Scientist: The target is a bacterial hemerythrin-like domain-containing protein.

Target sequence: MVMATTHTNTSFRFDIAVIDDQHQHLIDLLDRLGGLVDGQVPEILEVLDALRRYTVEHFSFEEQLMRDHGFPEYESHRHEHEVFEAYVKHLYRRIELGKAVLRQDVQSFLKVWLTRHIQGSDRKYAEYFRQRGVVL

Starting binder: QELSDALAEARGYGFLFAETGDPSYFRDLQAIADDVEDPEERRRIEEIARRAYEEYERNRRRRRRRRRRR

Structure prediction before any mutation:
């Protein structure tokens, strides 16, 4: 729903411009994936590969920020990153080998996980940085 | 959280458990079932867990036939 997307975008913004832009890019990749049907295997693999690569870059950037500023929940946050990375990696491999198709429940998992990760775990480090006066 | 959100998460953790054998994903799946209040939604999540466990066991039996250490 468009109105819900607008509220979701506001809920995802933490006034850390580079992070907010990266989150929007991940959301855009998931929207591109949602516009594909399960028979469009080359297109699906292209978007999943883009998602996999961008996720590595984005999570690495977040992890460096958390380490640089001593975020106390870094390890649990990194574990959440590993869950998402593992999911995308195994999904890509299964579809590439013809052992899976892109189904609605797969797309729902990716979107639900990312939304909850940003609104929950990412919000925690953003609040921590703001409380400590970290300028990014 | 919407009813479909819990099912989507459960299917994702079920997939990861079946692929990797890491019991932490199965525990995450069971935690979702425990937190859901709707009995019908809980039953659907428990079915997802059963299917994930069956797939895991299939992989485990394959490993045992190869005499791989656990």
């Amino acid at each position: 729903m468009v109105m819900a997307t607008t509220h979701t975008n506001t809920s995802f913004r933490f006034d850390i411009a580079v992070i907010d832009d990266q989150h929007q890019h991940l959301i855009d990749l998931l929207d591109r994936l949602g516009g594909l049907v399960d028979g469009q295997v080359p297109e699906i693999l292209e978007v999943l590969d883009a998602l996999r690569r961008y996720t590595v870059e984005h999570f690495s950037f977040e992890e460096q920020l958390m380490r640089d500023h001593g975020f106390p929940e870094y390890e649990s946050h990194r574990h959440e990153h590993e869950v998402f990375e593992a999911y995308v990696k195994h999904l890509y491999r299964r579809i590439e080998l013809g052992k899976a198709v892109l189904r609605q429940d797969v797309q729902s998992f990716l979107k639900v996980w990312l939304t909850r990760h940003i609104q929950g775990s990412d919000r925690k480090y953003a609040e921590y940085f703001r409380q400590r006066g970290v300028v990014l | 959280q919407e009813l479909s959100d819990a099912l989507a998460e459960a299917r994702g953790y079920g997939f990861l458990f079946a692929e990797t054998g890491d019991p932490s994903y199965f525990r995450d799946l069971q935690a979702i079932a425990d937190d859901v209040e709707d009995p019908e939604e809980r039953r659907r999540i428990e079915e997802i867990a059963r299917r994930a466990y069956e797939e895991y066991e299939r992989n485990r039996r394959r490993r045992r036939r190869r005499r791989r250490r656990r």

Colleague: All structures and outcomes here come from a prediction model and may not reflect real binding.

Scientist: If we introduce F15H+Y25L, should we expect the binder to improve?

Colleague: No, expect a decline. The binder's Phe15, on its first helix, lies against the target's Tyr87, His90, Leu91 and Arg94, while its Tyr25, on the second helix, meets the target's Val83. The variant has no reliable placement. Histidine is more polar and leucine shorter, so either could weaken a hydrophobic contact.

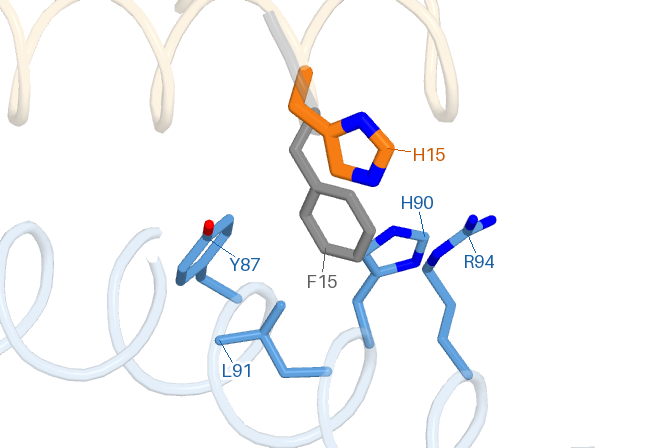
F15H beside target Tyr87, His90, Leu91 and Arg94, with the old side chain gray, the new one orange and target residues blue. Here and below, any dashes link polar atoms that lie close in one sampled model; the text counts only contacts that most of the models share.

Scientist: How does E9K+Y13L+F15I change binding?

Colleague: It is predicted to erode binding severely, leaving the binder's position uncertain. Its Glu9 forms a salt bridge with the target's Arg116, which lysine could repel instead. Aromatic rings also disappear from the binder's Phe15 and Tyr13, the latter only grazing target Val83 and Phe109. Any of these might contribute.

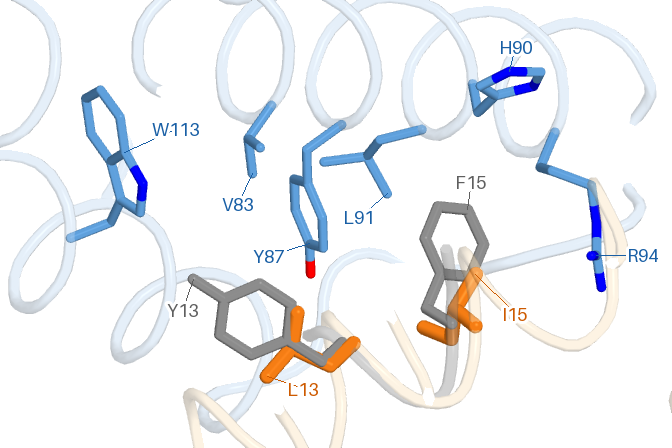
F15I and Y13L, overlaid on the earlier pose, near target Val83, Tyr87, His90 and Trp113.

Scientist: If we make F15Y+E19R, do we lose affinity?

Colleague: Yes, predicted affinity falls sharply, and no trustworthy complex emerges. The binder's Glu19 rests on the target's His90 and pairs with its Arg94, so arginine would replace an attraction with like charges. Tyrosine also adds a hydroxyl that the patch around position 15 may not accommodate.

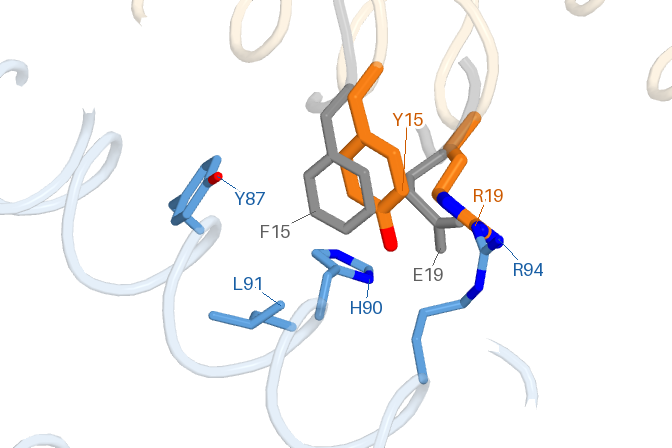
F15Y and E19R, overlaid on the earlier pose, with target Tyr87, His90, Leu91 and Arg94.

Scientist: Would D5L+Y13W be preferred over the working design?

Colleague: No, the working design is expected to bind far better. The binder's Asp5 touches the target's Val112, seemingly a reasonable neighbour for leucine, while tryptophan might be too bulky at position 13. With no dependable pose for the variant, the cause stays open.

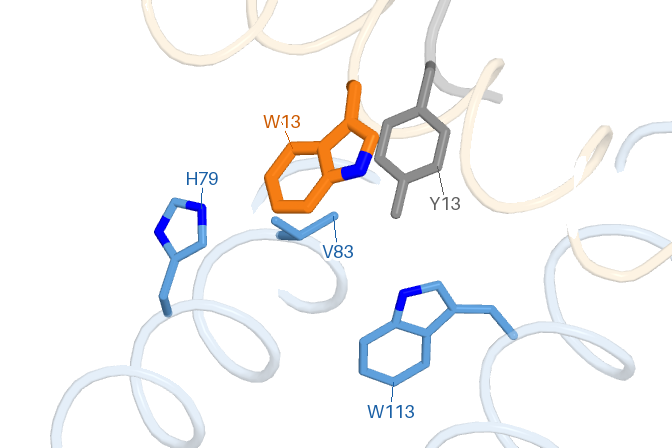
Y13W near target His79, Val83 and Trp113.

Scientist: Should F15K+E19M be considered a gain-of-binding variant?

Colleague: No, it shows a large predicted loss and cannot be placed with confidence. Lysine puts a positive charge where the binder's ring covered the target's Leu91 and Arg94, and methionine cannot keep the salt bridge to that arginine.

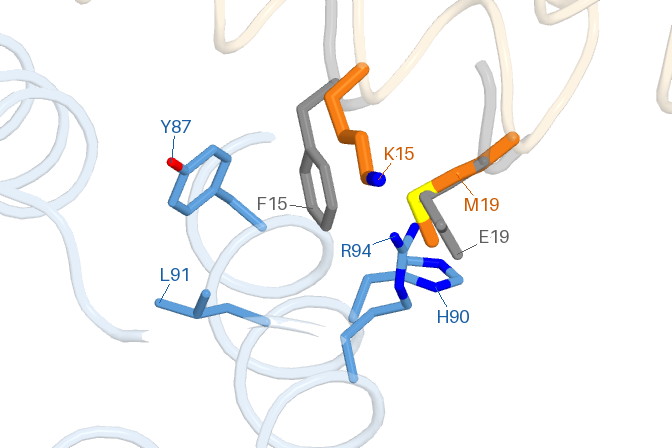
F15K and E19M, overlaid on the earlier pose, facing target Tyr87, His90, Leu91 and Arg94.

Scientist: Does R11I+Y13V bind more tightly than the working design?

Colleague: No, modelled binding is much weaker, with no settled pose. Isoleucine gives up the salt bridge between the binder's Arg11 and the target's Asp105. Both new residues also branch close to the backbone, which may strain the first helix.

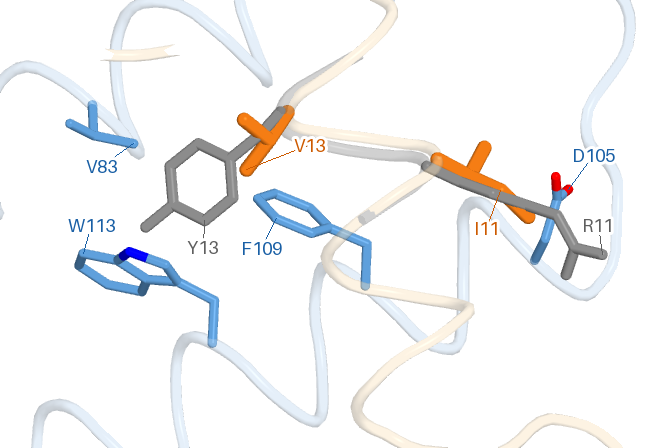
R11I and Y13V, overlaid on the earlier pose, near target Val83, Asp105, Phe109 and Trp113.

Scientist: Should we expect F15Y+E19Q to improve things?

Colleague: No, expect a steep decline. These look like gentle substitutions, yet the binder has no convincing placement. Glutamine keeps glutamate's shape without the charge that attracts the target's Arg94. The tyrosine is also present again, so we cannot separate its effect from the lost charge.

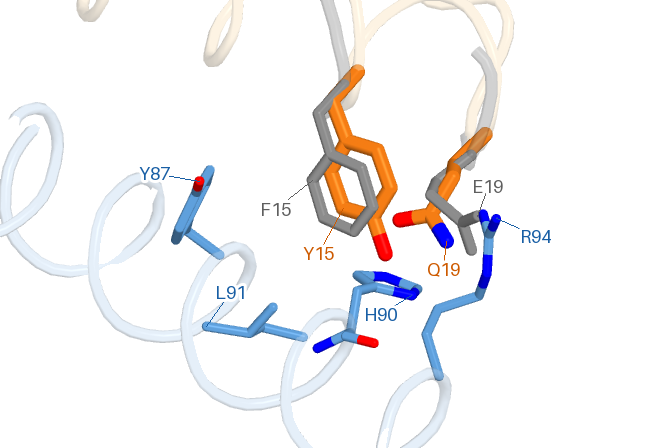
F15Y and E19Q, overlaid on the earlier pose, beside target Tyr87, His90, Leu91 and Arg94.

Scientist: What does E9L+E54R do to binding?

Colleague: It boosts predicted binding greatly and becomes the working design. The binder's Glu9 reached the target's Val112 and Arg116. Leucine sacrifices the salt bridge but keeps both neighbours and adds the target's Phe109 and Trp113, suggesting that this largely hydrophobic patch prefers a nonpolar partner. Position 54, on the binder's third helix, makes no lasting target contact either way. Leucine is therefore the likelier cause, though it is not isolated.

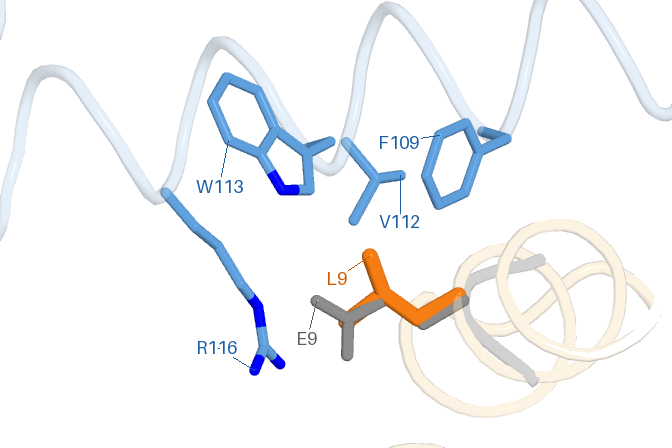
E9L among target Phe109, Val112, Trp113 and Arg116.

Scientist: Do we lose affinity with L7Q+I45V?

Colleague: No, the prediction is a gain, and both substitutions carry forward. Neither position 7 on the binder's first helix nor position 45 on its third steadily touches the target, before or after. The contacts don't explain this result, though an effect on the binder's own fold is possible.

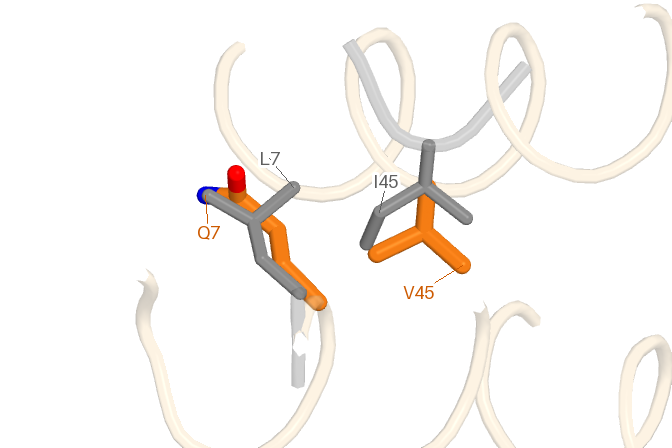
L7Q and I45V, with no target residue close enough to be drawn.

Scientist: Would D5E+D35Q be preferred for engaging the target?

Colleague: No, neither it nor the working design is predicted to bind better, so the working design stays. Glutamate keeps the charge at binder position 5 and still meets the target's Val112. Position 35, on the second helix, has no persistent target contact with either residue.

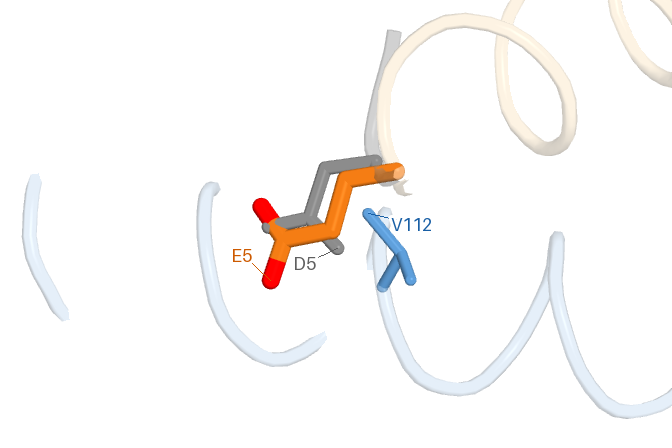
D5E next to target Val112.

Scientist: Does D28L+D35Q+A49G count as a gain-of-binding variant?

Colleague: Yes, it gains predicted binding and is the new working design. On the binder's second helix, Asp28 loses its hydrogen bond to the target's His79, and the leucine only brushes the target's Val83. The binder's Gln35 just reaches the target's Arg116, while position 49, on the third helix, stays out of contact. The binder's Tyr13 now settles against the target's Trp113, which may help, but no single substitution can take the credit.

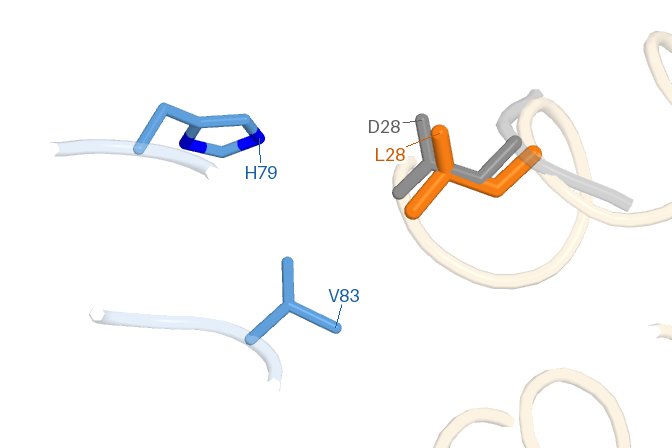
D28L near target His79 and Val83.

Scientist: Is binding tighter with D5P+L9Y?

Colleague: No, it is predicted to be far weaker. The binder's Tyr9 keeps the target's Val112, Trp113 and Arg116 but loses Phe109, and its Tyr13 comes away from target Phe109 and Trp113. Position 5 shifts from the target's Val112 to Arg116. Perhaps the larger ring fits poorly, or proline disturbs the start of the helix. A new salt bridge from binder Glu55 to target Arg94 does not make up the loss.

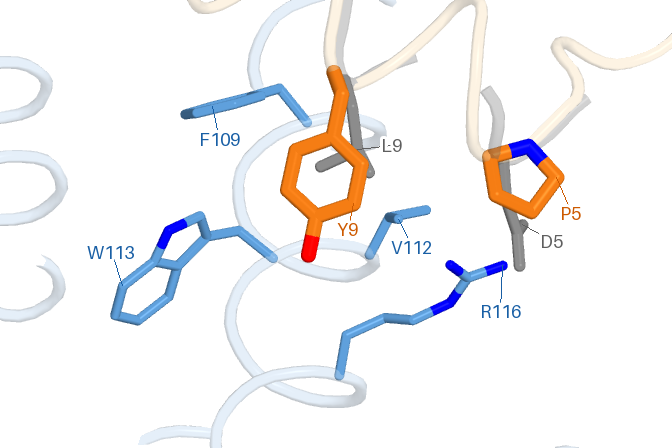
L9Y and D5P with target Phe109, Val112, Trp113 and Arg116.

Scientist: If we introduce L9Y+G12A+E19L, should the binder improve?

Colleague: No, expect a large decline, with no reliable pose. Tyrosine again replaces the binder's well-seated Leu9, and leucine at 19 cannot pair with the target's Arg94. The binder's Gly12 skims the target's Tyr87 and Phe109, so even an added methyl group might crowd them.

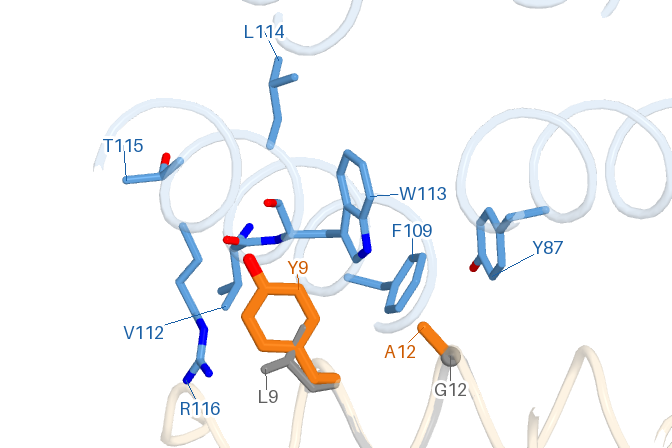
L9Y and G12A, overlaid on the earlier pose, near target Tyr87, Phe109, Val112 and Trp113.

Scientist: How does E19M+T20L affect binding?

Colleague: It erodes predicted binding. The binder's Met19 lies along the target's Arg94 without the salt bridge and leaves His90, while its Leu20 touches that histidine as Thr20 did. Further along, binder Leu3 gains target Asp105, but binder Ala8 loses target Val112 and binder Arg11 approaches the like-charged target Arg103. The missing charge pair is a plausible cause.

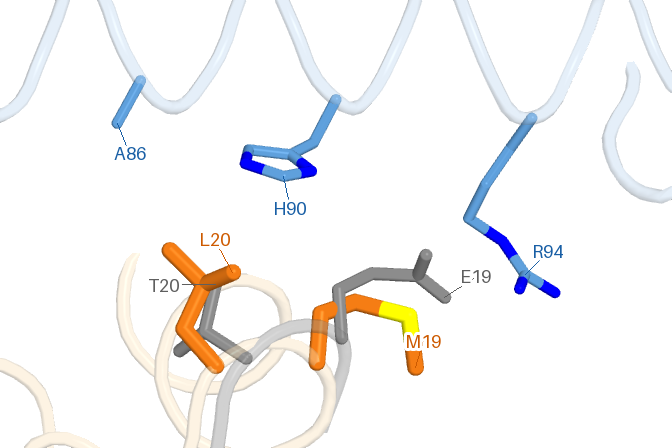
E19M and T20L beside target Ala86, His90 and Arg94.

Scientist: If we make L3M+L9F+E19R, does affinity drop?

Colleague: Yes, computed affinity falls a long way, and the binding position becomes uncertain. The binder's Leu3, in a loop, only grazes the target's Asp105 and Ser108. The likelier problems are a rigid ring replacing the binder's Leu9 and a positive charge facing the target's Arg94.

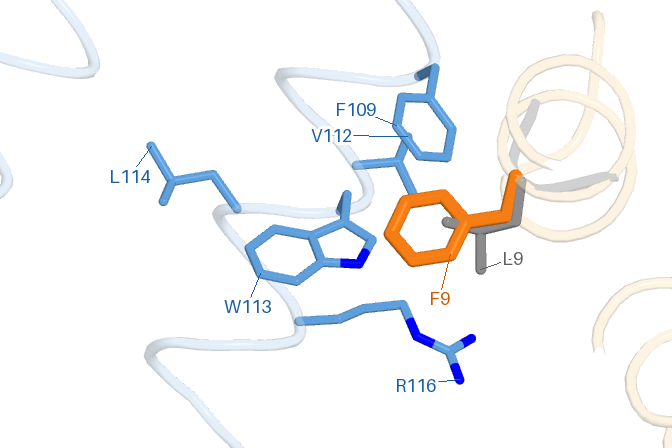
L9F, overlaid on the earlier pose, among target Phe109, Val112, Trp113 and Arg116.

Scientist: Would A8I+L16H be preferred over the working design?

Colleague: No, the working design is predicted to bind much better. The binder's Ile8 adds target Phe109 to alanine's contacts with Ser108 and Val112, and its His16 keeps target Tyr87 while trading Ala86 for His90. Binder Asp5 and Leu28 gain target Arg116 and Val83, respectively. But the binder's Phe15 loses the target's Tyr87, His90 and Leu91. Extra bulk at 8 or polarity at 16 may shift the helix, gaining contacts at the expense of more valuable ones.

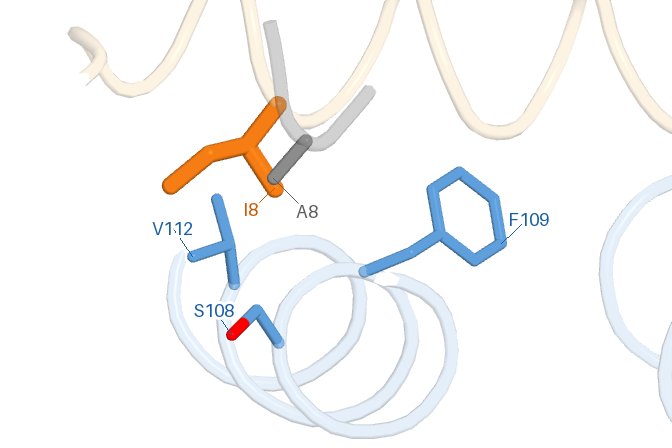
A8I against target Ser108, Phe109 and Val112.

Scientist: Is R11E+E19T a gain-of-binding variant?

Colleague: No, it is expected to lose binding heavily. The binder's Glu11 puts a negative charge near the target's Asp105, where arginine made a salt bridge. Its Thr19 keeps the target's His90 but cannot form the bridge to Arg94, and its Ala8 slips off the target's Val112. Losing both charge pairs probably loosens the helix.

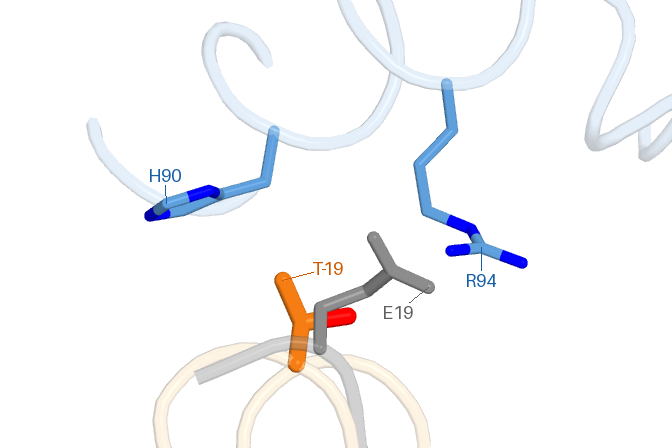
E19T near target His90 and Arg94.

Scientist: Does L9V+G12M+F15W bind the target more tightly?

Colleague: No, modelled binding is far weaker, and no credible pose remains. Valine may be too short to fill the space the binder's Leu9 occupied. Methionine adds bulk where its Gly12 passed close to the target's Tyr87 and Phe109, and tryptophan may overfill the site of its Phe15.

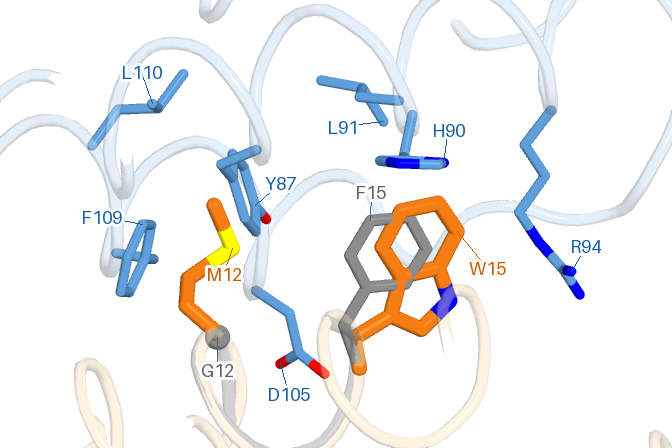
F15W and G12M, overlaid on the earlier pose, near target Tyr87, His90, Leu91, Arg94 and Phe109.

Scientist: Which design comes out best overall?

Colleague: The one carrying L7Q+E9L+D28L+D35Q+I45V+A49G+E54R. It is predicted to bind far better than the start, with a confidently modelled interface.

Final binder: QELSDAQALARGYGFLFAETGDPSYFRLLQAIADQVEDPEERRRVEEIGRRAYREYERNRRRRRRRRRRR

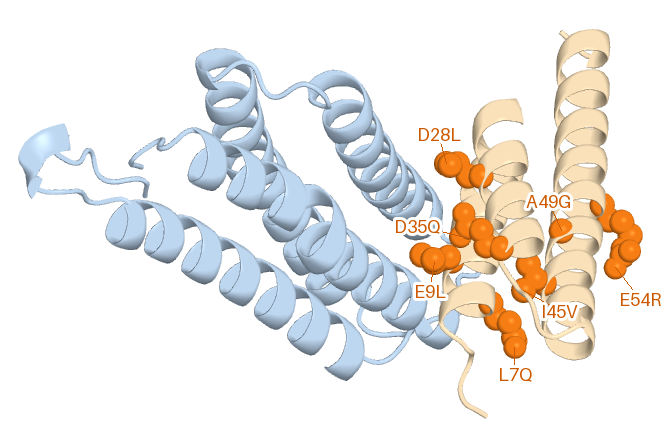
The final complex, with the target pale blue, the binder pale orange and side chains that differ from the start as orange spheres.

Scientist: So what does this target want from a binder?

Colleague: The predictions favor a first helix that lays hydrophobic side chains along the target's helices. That means leucine at 9 for the target's Phe109, Val112, Trp113 and Arg116, tyrosine at 13 for Val83, Phe109 and Trp113, phenylalanine at 15 for Tyr87, His90, Leu91 and Arg94, and leucine at 16 for Ala86 and Tyr87. They also favor keeping the binder's Arg11 opposite target Asp105 and its Glu19 opposite target Arg94. The binder's Asp5, Thr20 and Tyr25 complete the edges.

They argue against removing or reversing those charges, adding bulk at the binder's Ala8 or Gly12, swapping its Leu9 for a ring or a shorter side chain, and replacing its Phe15. Every trial combines substitutions, so each preference is an inference.